# Tuning a minibinder against caspase 3

The target is mammalian caspase 3, a protease of programmed cell death, or possibly one domain of it: MENTENSVDSRSITNSETRFIPGSKSMDSGISLDYSYKMDYPQMGVCLIVNNKNFHQDTGMACRTGTDKDAKDVRETFMSLKYEVRNSNDLTRKDMLELMRSVSEEDHSRRSSFVCVFLSHGEEGVIFGTDGPVELRDLACFFRGDRCRSLTGKPKLFIIQVTIPGETRRRGPGSSSRSVRC

The starting design is a 65-residue minibinder: MKYKIISARVKYDEEYDLGWLIVKVQKGNTVLEIWVLPDLLINKDYSKEEIKKDLFFVSYLFVKN

This is the structural model for those sequences.
Amino acid sequence: MENTENSVDSRSITNSETRFIPGSKSMDSGISLDYSYKMDYPQMGVCLIVNNKNFHQDTGMACRTGTDKDAKDVRETFMSLKYEVRNSNDLTRKDMLELMRSVSEEDHSRRSSFVCVFLSHGEEGVIFGTDGPVELRDLACFFRGDRCRSLTGKPKLFIIQVTIPGETRRRGPGSSSRSVRC
Amino acid sequence: MKYKIISARVKYDEEYDLGWLIVKVQKGNTVLEIWVLPDLLINKDYSKEEIKKDLFFVSYLFVKN
Repeated sequence: MENTENSVDSRSITNSETRFIPGSKSMDSGISLDYSYKMDYPQMGVCLIVNNKNFHQDTGMACRTGTDKDAKDVRETFMSLKYEVRNSNDLTRKDMLELMRSVSEEDHSRRSSFVCVFLSHGEEGVIFGTDGPVELRDLACFFRGDRCRSLTGKPKLFIIQVTIPGETRRRGPGSSSRSVRC
Repeated sequence: MKYKIISARVKYDEEYDLGWLIVKVQKGNTVLEIWVLPDLLINKDYSKEEIKKDLFFVSYLFVKN
């Protein structure tokens, strides 16, 4: 019954101002809880930026004007955090899957973390390639702890750009039925 | 300029046995939705302590800077 009642993240989202869950040192590893991931590897890690601006007409997705500035801003942010940033533009679903597979097969032993940023159309758990949607879980599964062993025990982040209230989180697939070339 | 965490939630994908910590952070008009992939193959015990460790990492990268 309700196999999603507990698995949904319905834990009171009313507290968006809270950055941490305070007062949780009750676990036996409380000493280790105050310590973060090991971040003293020689490199912070790879930061992929997938910047999808132009979409095939049959997707109905509008051109994402402004995304090139966003991609530049994200690149500068992660470079300032010492990541090895790699930008890609206008990737199809297949291109995105191959990018994930290829990077997951690299040797991350000397890297502290992995970051991948998607700037595209989408909805929760779904990212649009230029030719259609792909599930985030399919993109991310290459990086599971049992599949990318050089990242095991290290943080792995998949970041999707959204806009806050006064804006549509998914941006809505454009207003028209066809994309506009920028 | 530092990001602020504006929400956090856990989501379990039963089909793939994947747990996610999903954190929204904001800086100015920019909002990022961060999906943290834990190491565990089956995240049925994505413990409160593991969630805090991942939240701490997000804060370290986005809030601290």

Every structure and outcome here comes from a model's prediction, not from an experiment.

The binder's third strand, residues 31 to 37, pairs backbone to backbone with target K156 to V162. On one side, the binder's sheet and loops meet the target's charged E124 and R137 and hydrophobic L136 and F158. On the other, its helix lies along target Y35 to Y37.

Each mutant is built on the best design so far and compared with it, and only improvements are kept. Residues belong to the binder unless marked as the target's.

## K11→E + Y16→K + V31→I + D54→E

K11 forms a salt bridge with target E124. Y16 meets target R137 and D138, V31 touches target V162 and I164, and D54 hydrogen-bonds to target Y37.

The predicted change in binding is a decrease. I31 and E54 preserve their contacts and K16 pairs with target D138, but E11 puts a negative charge beside target E124. That repulsion may contribute.

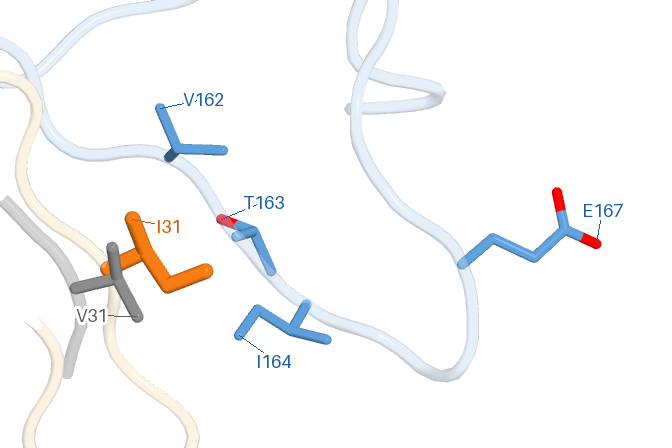
V31→I near target V162 and I164, with the old side chain gray, the new one orange and target residues blue. These views use one predicted model apiece and draw its polar contacts as dashes; the text counts only contacts that most of the models share.

## V31→S + D54→S + L61→G

V31 pairs with target V162, D54 meets target Y37, and L61 rests on target Y83.

The binder's modelled hold loosens greatly. S54 keeps the hydrogen bond, but all three smaller residues lose packing, and position 31 loses its backbone pairing. Less buried surface is a likely cost.

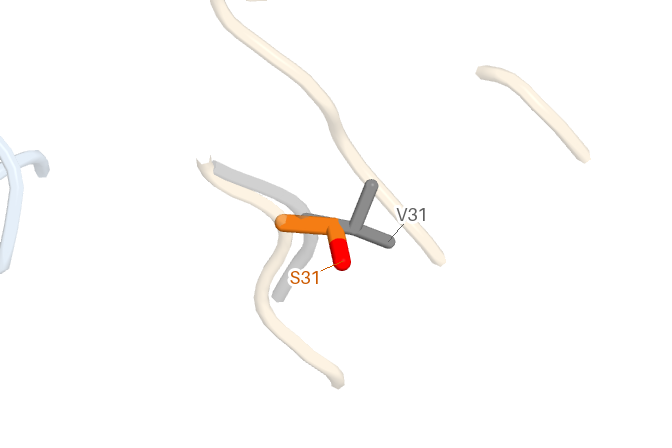
V31→S, with the old binder overlaid on the new pose.

## I6→Q + Y16→D + K53→Y

I6 has no lasting contact, Y16 meets target R137 and D138, and K53 lies against target S36 and Y37.

Predicted binding resembles that of the starting design, which stays. D16 trades a hydrogen bond for a salt bridge with target R137, and Y53 adds target Y35. Gains and losses may cancel.

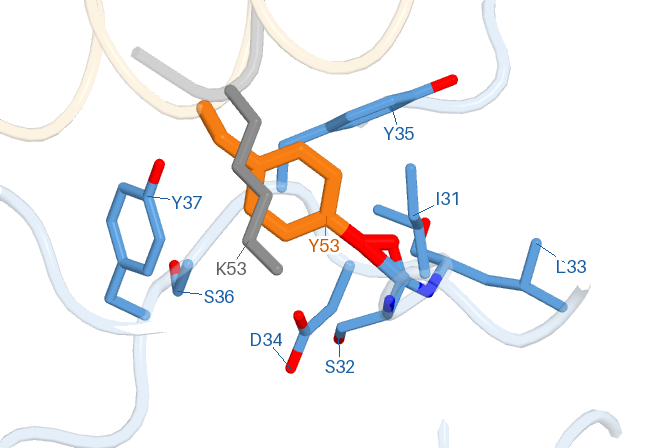
K53→Y beside target Y35, S36 and Y37.

## D13→Q + K53→H + F56→Y + F57→V

D13 pairs with target R137, and K53 and F56 touch target S36. F57 nestles among target Y37, M39, S113, P155 and L157.

Computed binding deteriorates. V57 reaches only target Y37 and P155, and target R137 loses its bridges to positions 13 and 15. An underfilled pocket and lost charge pairing are both plausible causes.

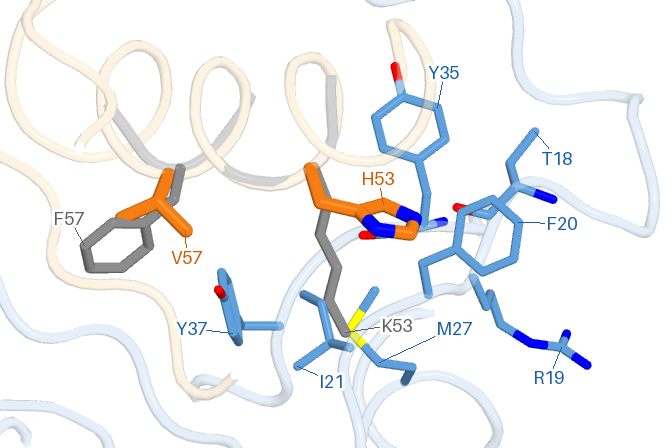
K53→H and F57→V near target Y35 and Y37, with the old binder overlaid on the new pose.

## Y16→F + V36→Y + K53→W + S59→V

Y16 hydrogen-bonds to target D138, V36 touches target L157, K53 meets target S36 and Y37, and S59 grazes target R19.

The mutant sharply reduces predicted binding. F16 lacks the hydrogen-bonding hydroxyl, Y36 reaches target Y37, and W53 sits on target R19 and F20 instead. The added bulk may displace the helix.

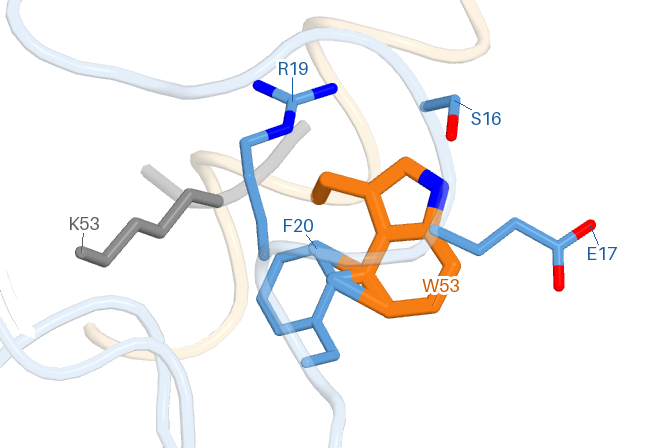
K53→W near target R19 and F20, with the old binder overlaid on the new pose.

## R9→N + D39→L + L61→F

R9 pairs with target E124, D39 engages target K156 and the G153 backbone, and L61 touches target Y83.

The expected change in binding is a large decrease. F61 adds target L81, but neutral N9 and L39 cannot form salt bridges, and K11 loses its own. Extra packing apparently cannot replace these polar links.

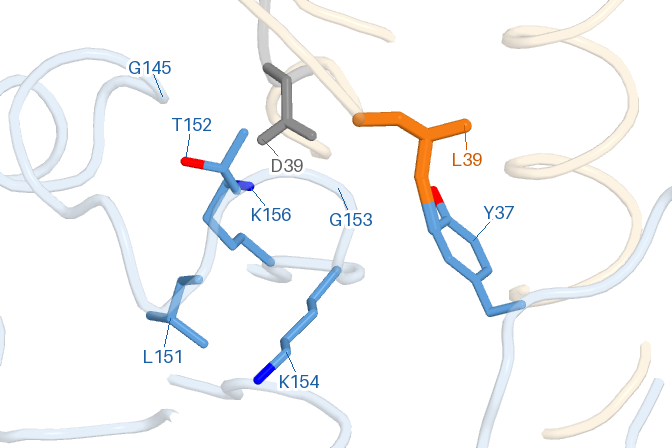
D39→L among target Y37, G153 and K156.

## N43→G + Y46→F + S59→R

Loop residues N43 and Y46 have no stable target partner, and S59 only brushes target R19.

The predicted hold tightens, and all three mutations carry forward. None of the new residues makes a lasting contact, so direct interactions don't explain the gain. In the shifted pose, Y16 gains a backbone hydrogen bond to target R144 and L18 reaches target R137.

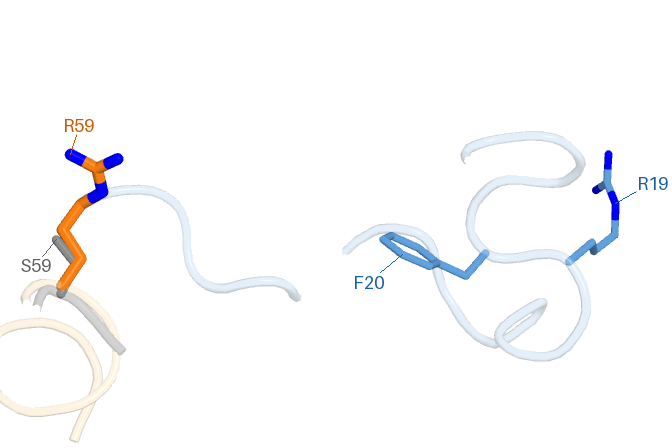
S59→R near target R19 and F20.

## E15→L + E33→D + K53→P

E15 pairs with target R137, E33 lies on target V162 near the like-charged target E124, and K53 touches target Y35 and Y37.

Modelled binding trails far behind the best design so far. L15 loses the salt bridge, the shorter D33 leaves target V162, and P53 keeps only target Y37. Proline may also distort the helix.

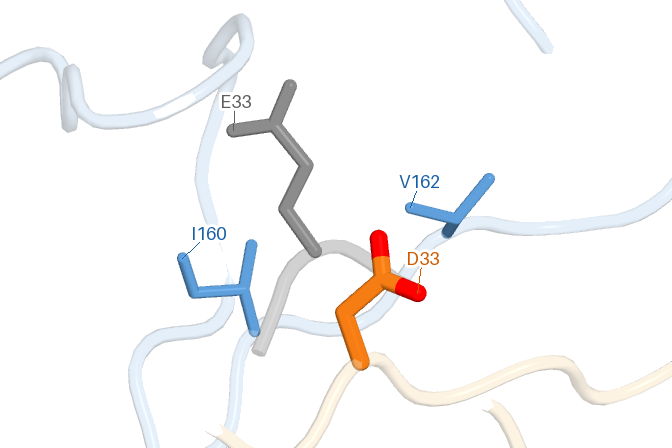
E33→D beside target I160 and V162.

## V10→L + D17→K + L55→Y + F56→E

V10 and L55 make no persistent contact, D17 grazes target R144, and F56 rests on target Y35 and S36.

Predicted binding improves, making this the best design so far. Y55 reaches target P22, E56 only skims target Y35, and D39 gains a hydrogen bond to the backbone of target G145. Aromatic rings pack well against proline, which may help, though no mutation is tested alone.

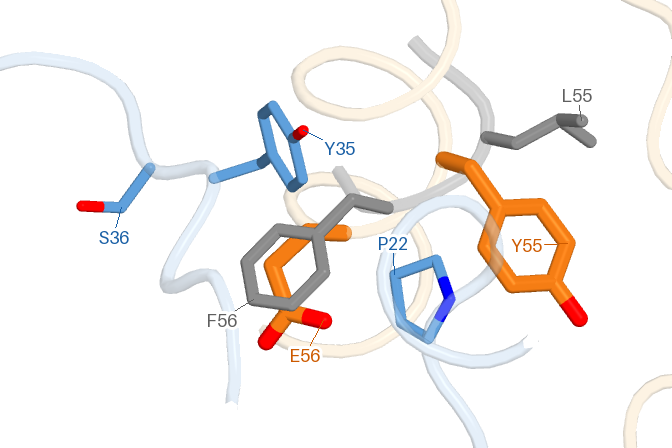
F56→E and L55→Y near target P22, Y35 and S36.

## R9→E + D13→N + E56→D + R59→L

R9 and D13 form salt bridges with target E124 and R137, while E56 and R59 brush target Y35 and S24.

The computed effect is to reduce binding. Neither E9 nor N13 holds a target contact, so the missing bridges are a reasonable explanation.

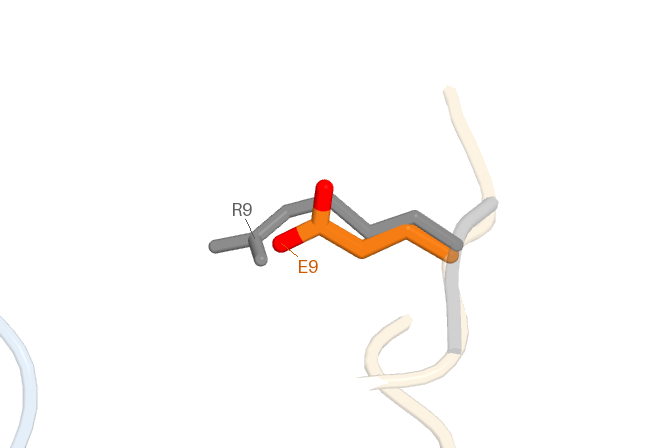
R9→E, with the old binder overlaid on the new pose.

## E33→K + L37→R + Y55→M + F62→Y

E33 sits near target E124, and L37 tucks against target F143, K156 and F158. Y55 and F62 touch target P22 and I159.

The prediction is a steep decrease in binding. K33 gains a salt bridge to target E124, but R37 keeps only its backbone pairing and V31 detaches from target V162. Arginine probably suits the largely hydrophobic patch poorly.

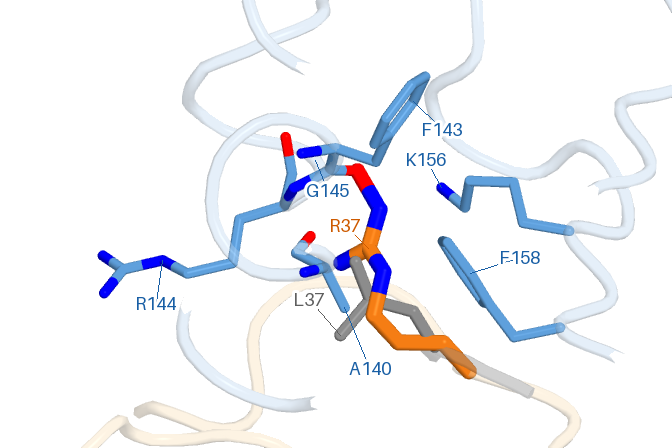
L37→R among target F143, K156 and F158.

## D13→E + E15→T + E50→L + R59→E

D13 and E15 both pair with target R137. E50 and R59 lightly touch target Y37 and S24.

The modelled hold loosens. E13 keeps its salt bridge, but T15 cannot, and D39 leaves target G145. Target R137 may be better served by both acidic partners.

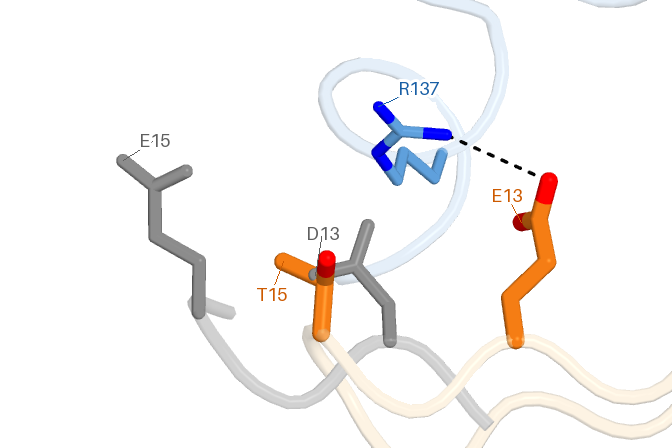
D13→E and E15→T beside target R137.

## K11→R + D54→I + F62→M

K11 now only grazes target E124, D54 hydrogen-bonds to target Y37, and F62 rests on target I159.

Predicted binding falls far short of the best design so far. R11 bridges to target E124, but I54 loses the hydrogen bond and M62 leaves target I159. These helix losses seem to outweigh the new bridge.

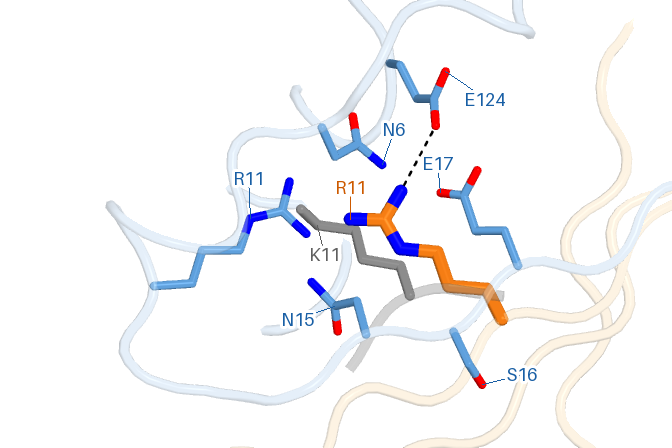
K11→R near target E17 and E124.

## W20→F + K53→R + D54→N

W20 covers target L136, A140 and F158, K53 runs along target Y35 to Y37, and D54 meets target Y37.

Expected binding deteriorates. R53 and N54 preserve their contacts, while F20 reaches only target A140. The smaller ring likely leaves this hydrophobic surface underfilled.

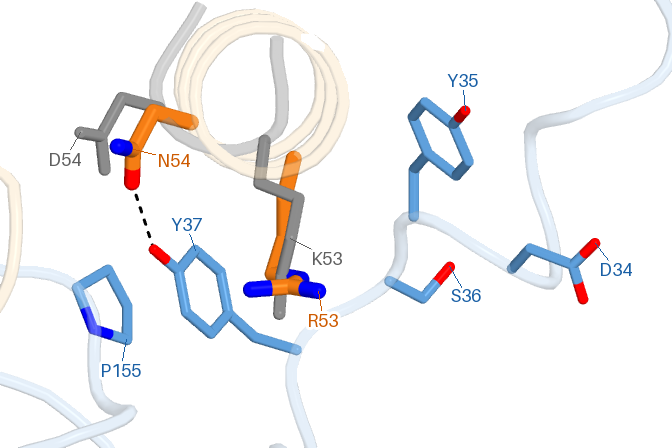
K53→R and D54→N beside target Y35, S36 and Y37.

## K11→R + D13→S + E56→N + L61→S

D13 pairs with target R137. K11, E56 and L61 make glancing contacts, including target E124, Y35 and Y83 respectively.

The mutant reduces modelled binding. R11 bridges to target E124 and N56 bonds to the backbone of target Y35, but S13 loses its bridge and S61 disengages. The new polar contacts apparently fail to compensate.

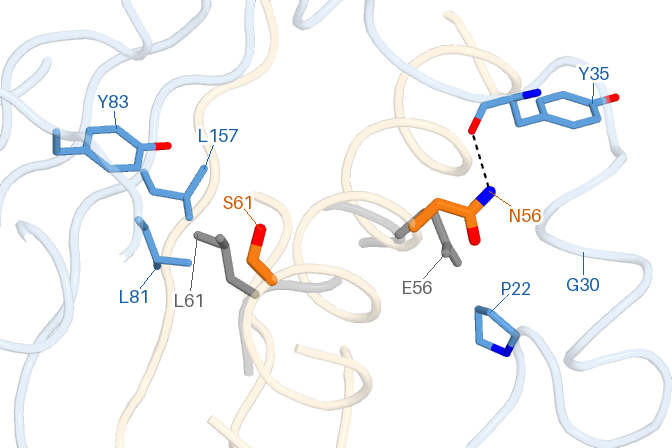
E56→N and L61→S near target Y35, L81 and Y83.

## E15→W + E50→Y + Y55→W

E15 pairs with target R137, E50 skims target Y37, and Y55 lies on target P22.

The computed change in binding is a decrease. W15 touches target R137 without a salt bridge, and neither Y50 nor W55 finds a stable partner. Larger rings seem a poor trade for the existing contacts.

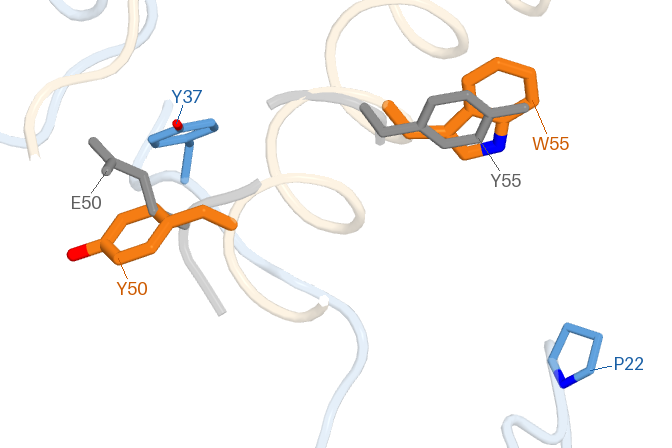
Y55→W and E50→Y near target P22 and Y37.

## E49→V + K53→E + N65→D

E49 and K53 both touch target Y35, and N65 rests on target L81.

The predicted hold loosens dramatically. V49 and E53 both lose target Y35, and D65 leaves target L81. Weaker anchoring at both ends of the helix may be responsible.

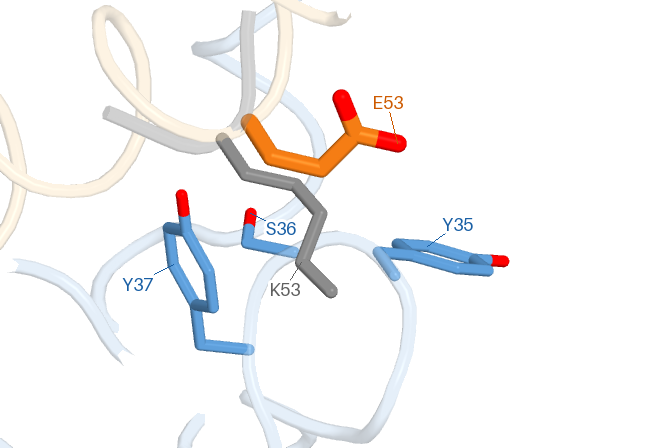
K53→E beside target Y35, S36 and Y37.

## The final design

The overall best carries N43→G + Y46→F + S59→R and V10→L + D17→K + L55→Y + F56→E: MKYKIISARLKYDEEYKLGWLIVKVQKGNTVLEIWVLPDLLIGKDFSKEEIKKDYEFVRYLFVKN

It is predicted to bind far better than the starting design, and its interface is modelled with confidence.

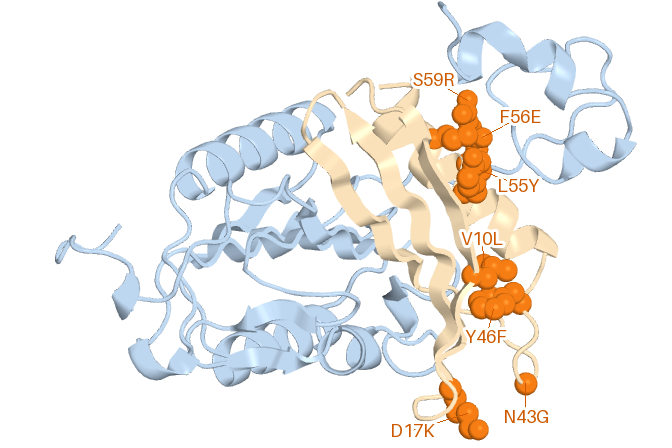
The final complex, with the target pale blue, the binder pale orange and side chains that differ from the start as orange spheres.

## What this target wants

Because mutations come in groups, preferences at single positions are inferences. The predictions favor a strand paired with target K156 to V162, supported by hydrophobic V31, L32, I34, W35, V36 and L37, with a large ring at W20. Around this core they favor matched charges: R9 for target E124, D13 and E15 for target R137, and D39 for target K156.

On the helix, they favor F57 filling its pocket, F62 on target I159, a hydrogen-bonding D54 at target Y37, E49 and K53 against target Y35, and Y55 on target P22.

They disfavor shrinking the hydrophobic anchors, putting a charge at position 37 or proline in the helix, enlarging positions 36 and 53 together, and removing established salt bridges. A new salt bridge does not rescue predicted binding when those anchors are lost.